Side-chain preferences of a minibinder against a folate-pathway pyrophosphokinase

A histidine set in a helix, with hydrophobic residues close by and an arginine one turn away, distinguished the binding site studied here. The target was 2-amino-4-hydroxy-6-hydroxymethyldihydropteridine pyrophosphokinase from Verrucomicrobiales, and the binder was a helical protein of 85 residues. All structures and binding changes were computational predictions rather than experimental observations.

Target sequence: MPLVAIALGSNLGDREANIAAAISSLRSLACPERPFLVASIHDTEPDGCPAGSPRFLNTAVAFDYSGGDPLELLARTQAIERELGREPSPVRNAPRVIDIDILTFGGMTLDHPALTLPHPRIAERTFVHLPLREIVPDS

Starting binder sequence: QISIRDIVFFVLLRHGVSPEDLEEFKEKVKHFRDGSINELLDIAAAFLKEQGFSEKKIEKIMAEVYLYFFQFRAFRRERREEERQ

The binder's fourth helix lay across the site, passing that histidine, His129, and a hydrophobic patch around the target's Leu132 and Val136. Its third helix touched the target's Arg133 and Val136. Every mutation was made in the binder, and each mutant was compared with the baseline, the best design up to that point.

Phe70Met gave a large predicted loss of binding. The binder's phenylalanine had rested against the target's Ala5, Leu132, Ile135, Val136 and Pro137, whereas methionine reached only Ala5 and Pro137. Although also hydrophobic, its slender, flexible chain apparently settled poorly into this patch.

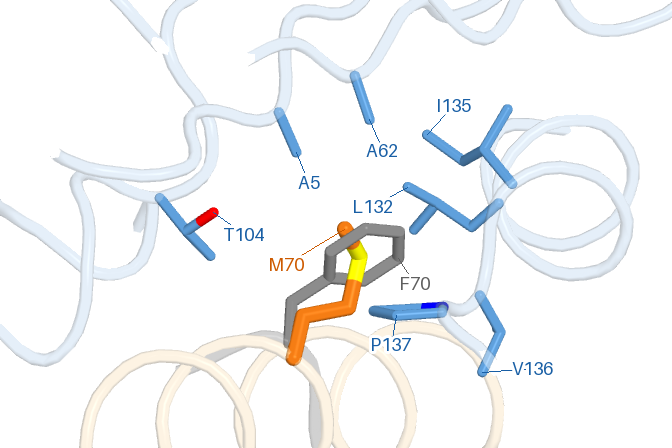
Phe70Met among target residues including Ala5, Leu132 and Pro137, with the old side chain gray, the new one orange and the target blue. These views use one predicted model apiece and draw its polar contacts as dashes; some don't hold up in repeat predictions, and the text doesn't count them.

For Tyr66His + Arg73Lys, the predicted loss was large, and no reliable complex emerged. The binder's Tyr66 had lain against the target's His129, Leu132, Arg133 and Val136, while its Arg73 had hydrogen-bonded to the backbone of target Pro137. A smaller, more polar ring might cover that surface less well, but the two mutations could not be separated.

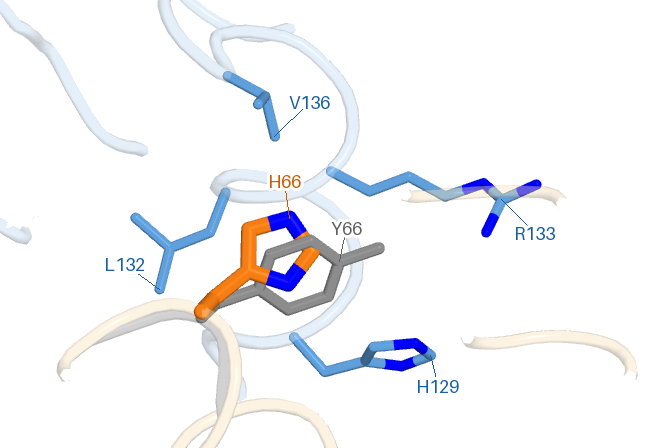
Tyr66His near target His129, Leu132, Arg133 and Val136, with the mutant laid onto the baseline pose.

Lys56His left predicted binding essentially unchanged. The lysine's salt bridge to the target's Asp47 disappeared, and histidine only grazed Asp47 and Ala123. The bridge may have been worth little, as is common for exposed ion pairs, or a new hydrogen bond from binder Arg73 to the backbone of target Asp138 may have compensated. The baseline was retained.

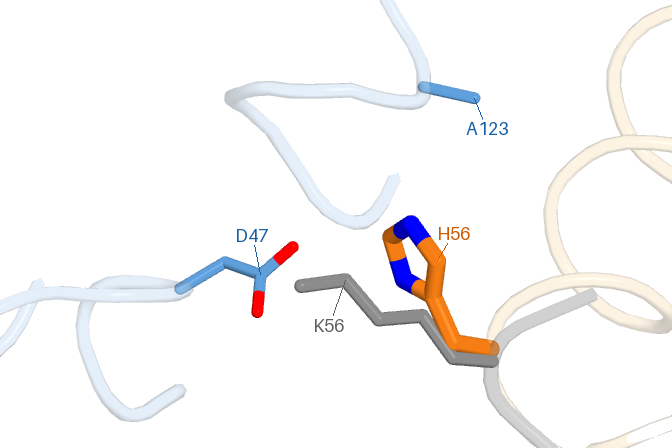
Lys56His beside the target's Asp47 and Ala123.

A large predicted loss followed Leu67His. The leucine had nestled against the target's Leu103, Thr104, Pro118 and His119, and the mutant could not be placed with confidence. Burying a polar imidazole in this largely nonpolar recess would probably cost hydration without supplying suitable hydrogen-bond partners.

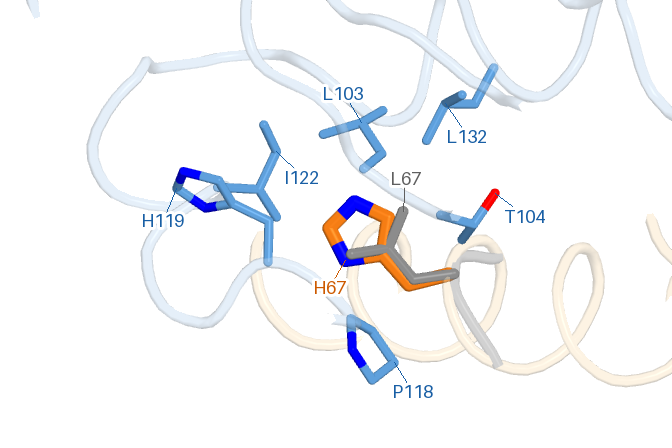
Leu67His with the target's Leu103, Thr104, Pro118, His119, Ile122 and Leu132.

Phe70Tyr produced a predicted loss. Tyrosine still touched the target's Ala5 and Leu132 and formed hydrogen bonds to the backbone of Leu132 and Ile135. However, the ring no longer packed against Ile135, Val136 or Pro137, and binder Arg73 also lost its packing on target Pro137. Accommodating the hydroxyl seemed to cost more than its hydrogen bonds returned.

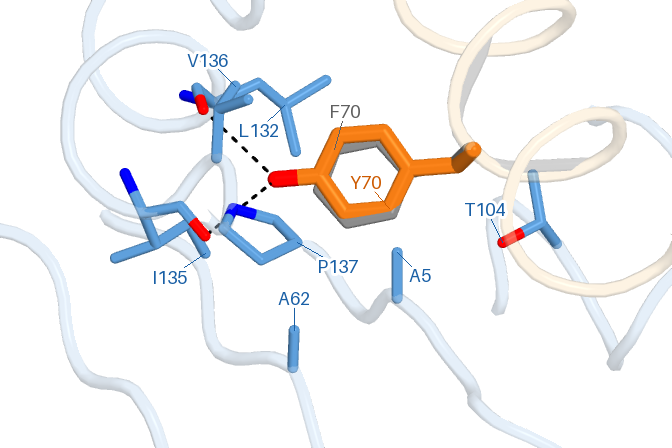
Phe70Tyr among target residues including Ala5, Leu132, Ile135 and Val136.

With Lys56His + Arg73Lys, predicted binding stayed about level, and neither mutation was kept. His56 again made only glancing contact. Lys73 preserved the arginine's packing on the target's Pro137 and Ser139, and its hydrogen bond went to the backbone of Ser139 in place of Pro137. Either long, basic side chain thus appeared to suit this loop, which pointed to Tyr66His as the likelier cause of the earlier loss.

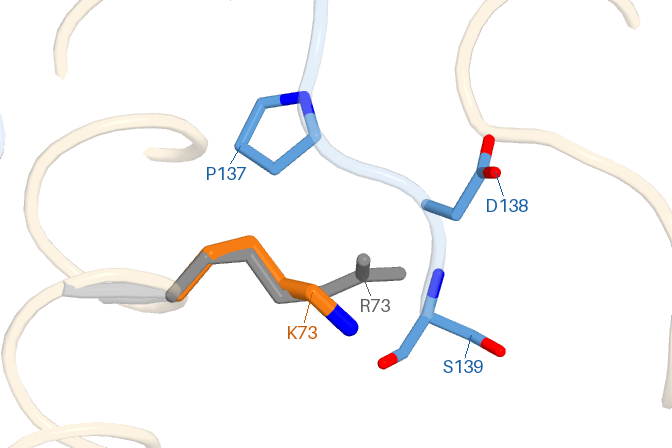
Arg73Lys beside the target's Pro137, Asp138 and Ser139.

The charge reversal Glu78Arg led to a predicted loss. Glutamate had hydrogen-bonded to the backbone of the target's Gly107, but arginine, which cannot accept such a bond through its side chain, found no lasting partner. The binder's Gln71 also exchanged its hydrogen bond to target Thr109 for packing on Thr104, so the effect may have extended along the loop.

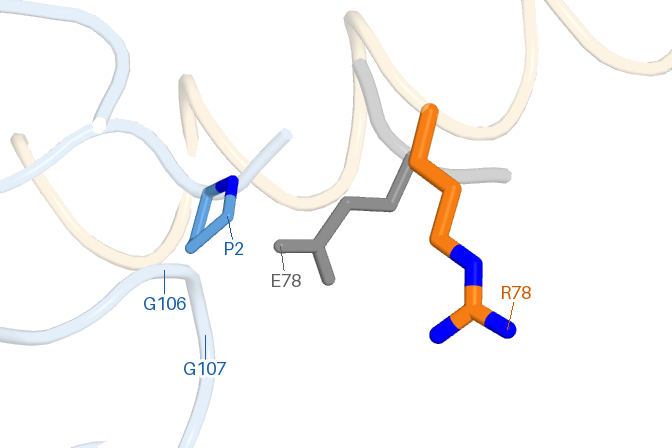
Glu78Arg near the target's Pro2, Gly106 and Gly107.

Tyr66Lys + Ala74Gly incurred a large predicted loss and yielded no dependable pose. Lysine removed the broad ring at position 66 and would have brought positive charge near the target's Arg133. Glycine removed the methyl group that had touched target Gly106, and it also tends to destabilize helices. Either change could have contributed.

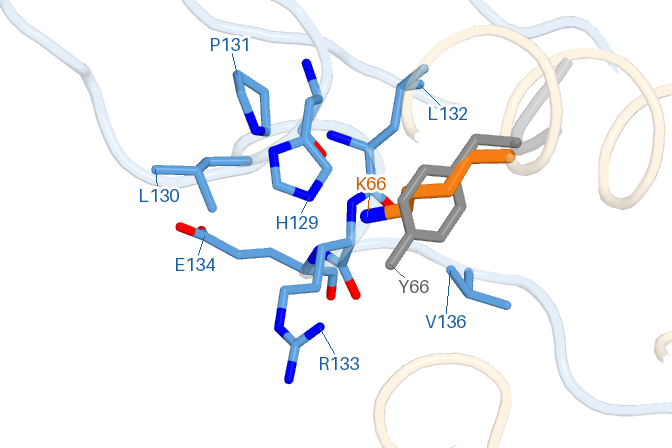
Tyr66Lys beside the target segment from His129 to Val136, with the mutant laid onto the baseline pose.

The predicted loss for Phe70Met + Ala74His was large, with the binder's placement left uncertain. Histidine may have been too bulky where alanine had met the target's Gly106. Since Phe70Met alone had already been very costly, however, little could be concluded about position 74.

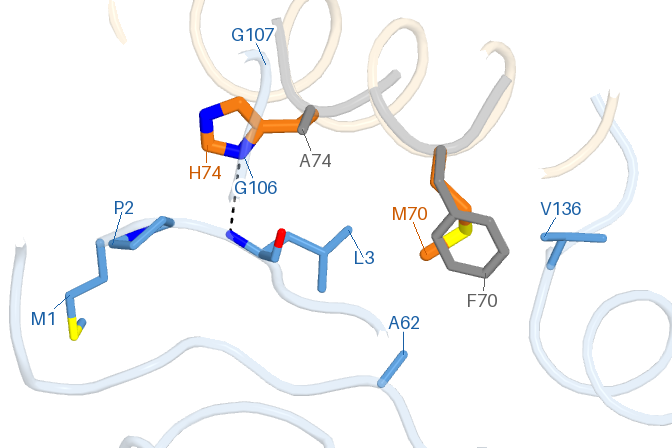
Phe70Met + Ala74His among target residues including Leu3, Gly106, Gly107 and Val136.

Met62Leu + Gln71Leu resulted in a predicted loss. Binder Leu62 packed against the target's His129 as methionine had. Leu71 touched the target's Thr104 and Pro118 but could not reproduce the glutamine's hydrogen bonds to Thr109 and the Met108 backbone, and binder Leu67 lost contact with target His119. The missing polar interactions made Gln71Leu the more plausible cause, although it was not tested alone.

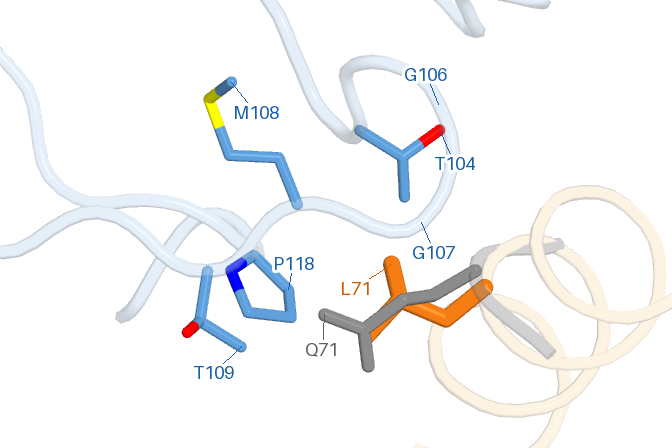
Gln71Leu beside the target's Thr104, Met108, Thr109 and Pro118.

Arg77Met + Arg80Thr caused a large predicted loss. The binder's Arg77, despite lying near the like-charged target Arg34, had formed a salt bridge with the target's Asp64 and a hydrogen bond to its Met1 backbone. Binder Arg80 had merely brushed target Ser139. Neither replacement held a stable contact, and binder Glu78 lost its bond to target Gly107. Arg77 had more to lose and was probably the more important of the pair.

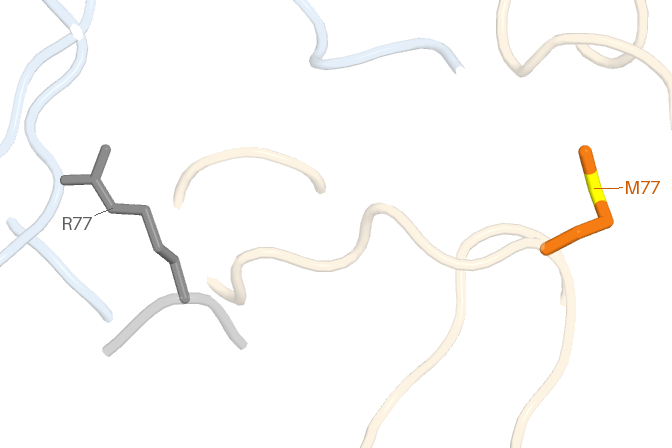
Arg77Met, with the earlier binder laid onto the new pose and no target residue close enough to be drawn.

Ala63Val brought a predicted gain and became the baseline. Alanine had scarcely reached the target's Ala123, Val128 and His129, whereas valine packed against all three, suggesting that its two additional methyl groups filled spare room. Contacts shifted elsewhere too: binder Phe70 traded target Leu132 for target Ala62, and the hydrogen bonds from binder Gln71 and Glu78 to target Thr109 and Gly107, respectively, lapsed. Those bonds were apparently not indispensable.

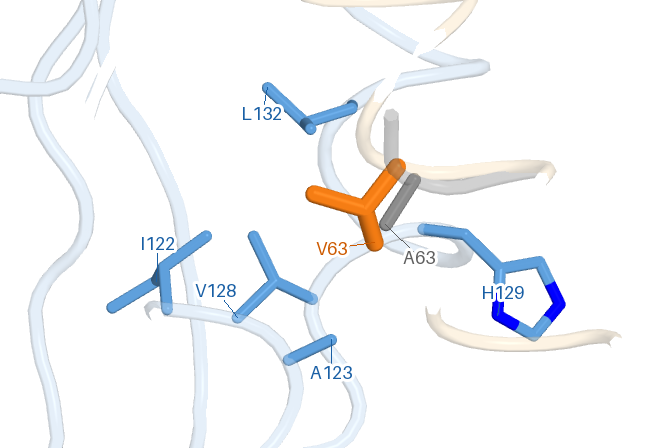
Ala63Val among the target's Ile122, Ala123, Val128, His129 and Leu132.

On this new baseline, Tyr66His + Phe70Trp gave a large predicted loss, and no trustworthy complex was obtained. Both rings that had bordered the target's Val136 were altered. Tryptophan may have been too large for the phenylalanine's place, but Tyr66His had already accompanied a large loss, so the effect of tryptophan remained unresolved.

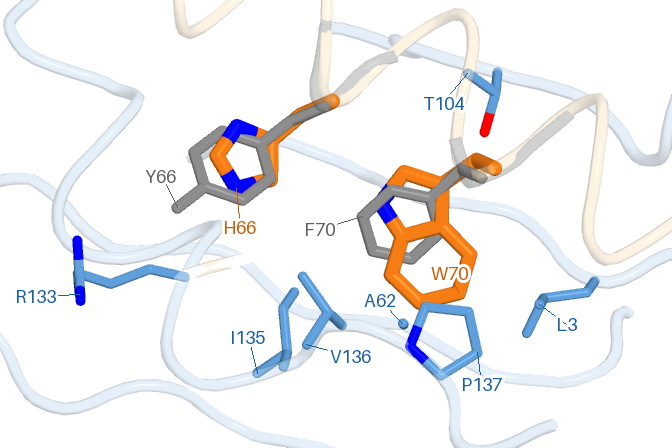
Phe70Trp and Tyr66His near target Leu3, Arg133, Ile135 and Val136, with the mutant laid onto the baseline pose.

A predicted loss came from Ile37Thr + Arg73Lys. Ile37, on the binder's third helix, had packed against the target's Val136, and the smaller, more polar threonine did not maintain that contact. Lys73 retained packing on the target's Pro137 and Ser139 and bonded to the Asp138 backbone. As lysine had been tolerated before, Ile37Thr was the likelier source of the loss.

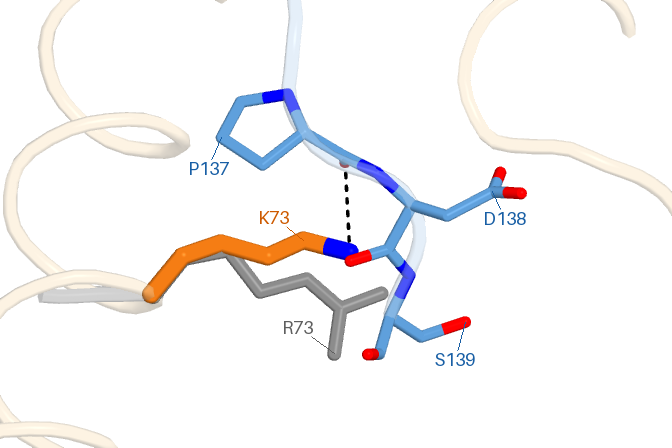
Arg73Lys alongside the target's Pro137, Asp138 and Ser139.

Phe70Leu made no appreciable predicted difference and was not adopted. Of the phenylalanine's target partners, leucine kept only Val136. Meanwhile, binder Val63 reached target Leu132, and binder Gln71 and Glu78 recovered their lapsed hydrogen bonds, which may have compensated. An aromatic ring was therefore not strictly required. The contacts at position 70 did not explain why leucine fared better than methionine, which had been tested without Val63.

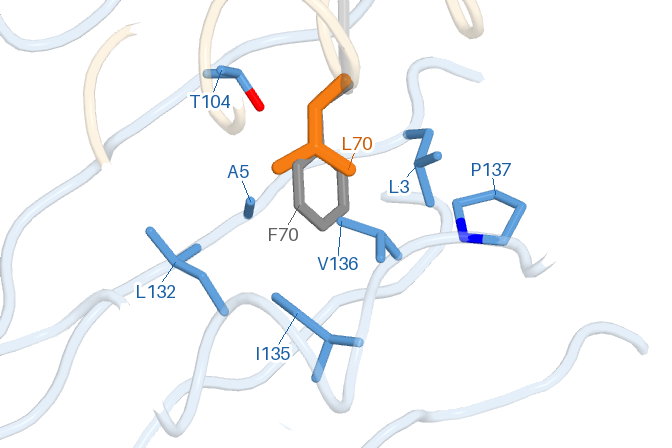
Phe70Leu among target residues including Leu132, Ile135, Val136 and Pro137.

Glu59Asp + Met62Leu achieved a predicted gain, and both mutations entered the baseline. Aspartate kept the glutamate's hydrogen bonds to the side chain and backbone of the target's His129, lost the one to Val128, and packed on Val128 instead of Phe127 and His129. Binder Leu62 still touched target His129, while binder Val63 and Phe70 both gained contact with target Leu132. The less flexible replacements may have seated the helix better, but neither could be credited individually.

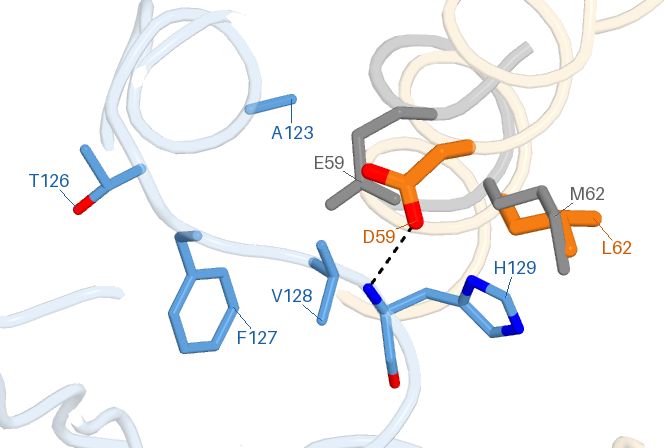
Glu59Asp + Met62Leu beside the target's Ala123, Thr126, Phe127, Val128 and His129.

Asp59Asn + Phe70Leu showed a large predicted loss, with no reliable binding pose. Asparagine removed the negative charge from the group bonded to the target's His129, and leucine reduced the bulk available to cover the patch around target Val136. The earlier tolerance of Phe70Leu cast suspicion on Asp59Asn, although leucine might have been less acceptable in this baseline.

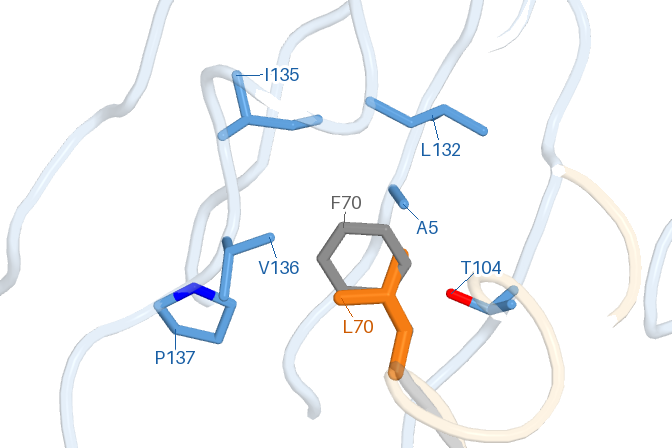
Phe70Leu near target Ala5, Thr104, Leu132 and Val136, with the mutant laid onto the baseline pose.

The best design overall carried Glu59Asp + Met62Leu + Ala63Val. It represented a predicted gain over the starting binder, and its interface was modelled with confidence.

Final binder sequence: QISIRDIVFFVLLRHGVSPEDLEEFKEKVKHFRDGSINELLDIAAAFLKEQGFSEKKIDKILVEVYLYFFQFRAFRRERREEERQ

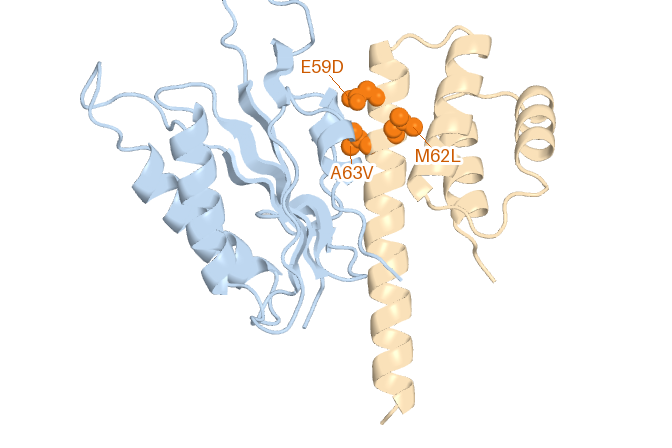
The final complex, with the target pale blue, the binder pale orange and the side chains that differ from the start as orange spheres.

Taken together, the predictions favored a nonpolar core along the binder's fourth helix: valine at 63 against the target's Ala123 and His129, leucine at 67 against its Leu103 and Pro118, and phenylalanine at 70 over its Leu132, Ile135 and Val136. Leucine could substitute at 70 in one background. Tyrosine at 66 and isoleucine at 37 also appeared worth keeping, although both were changed only in double mutants.

Around this core, the predictions favored aspartate at 59 together with leucine at 62 beside the target's His129, glutamine at 71 and glutamate at 78 along its Gly107 to Thr109 loop, and arginine at 77 opposite its Asp64. Position 56 tolerated histidine, and position 73 appeared to accept either basic residue. The changes to avoid were histidine at 67, methionine or tyrosine at 70, arginine at 78 and, less certainly, loss of the tyrosine at 66 or of the charge at 59 or 77.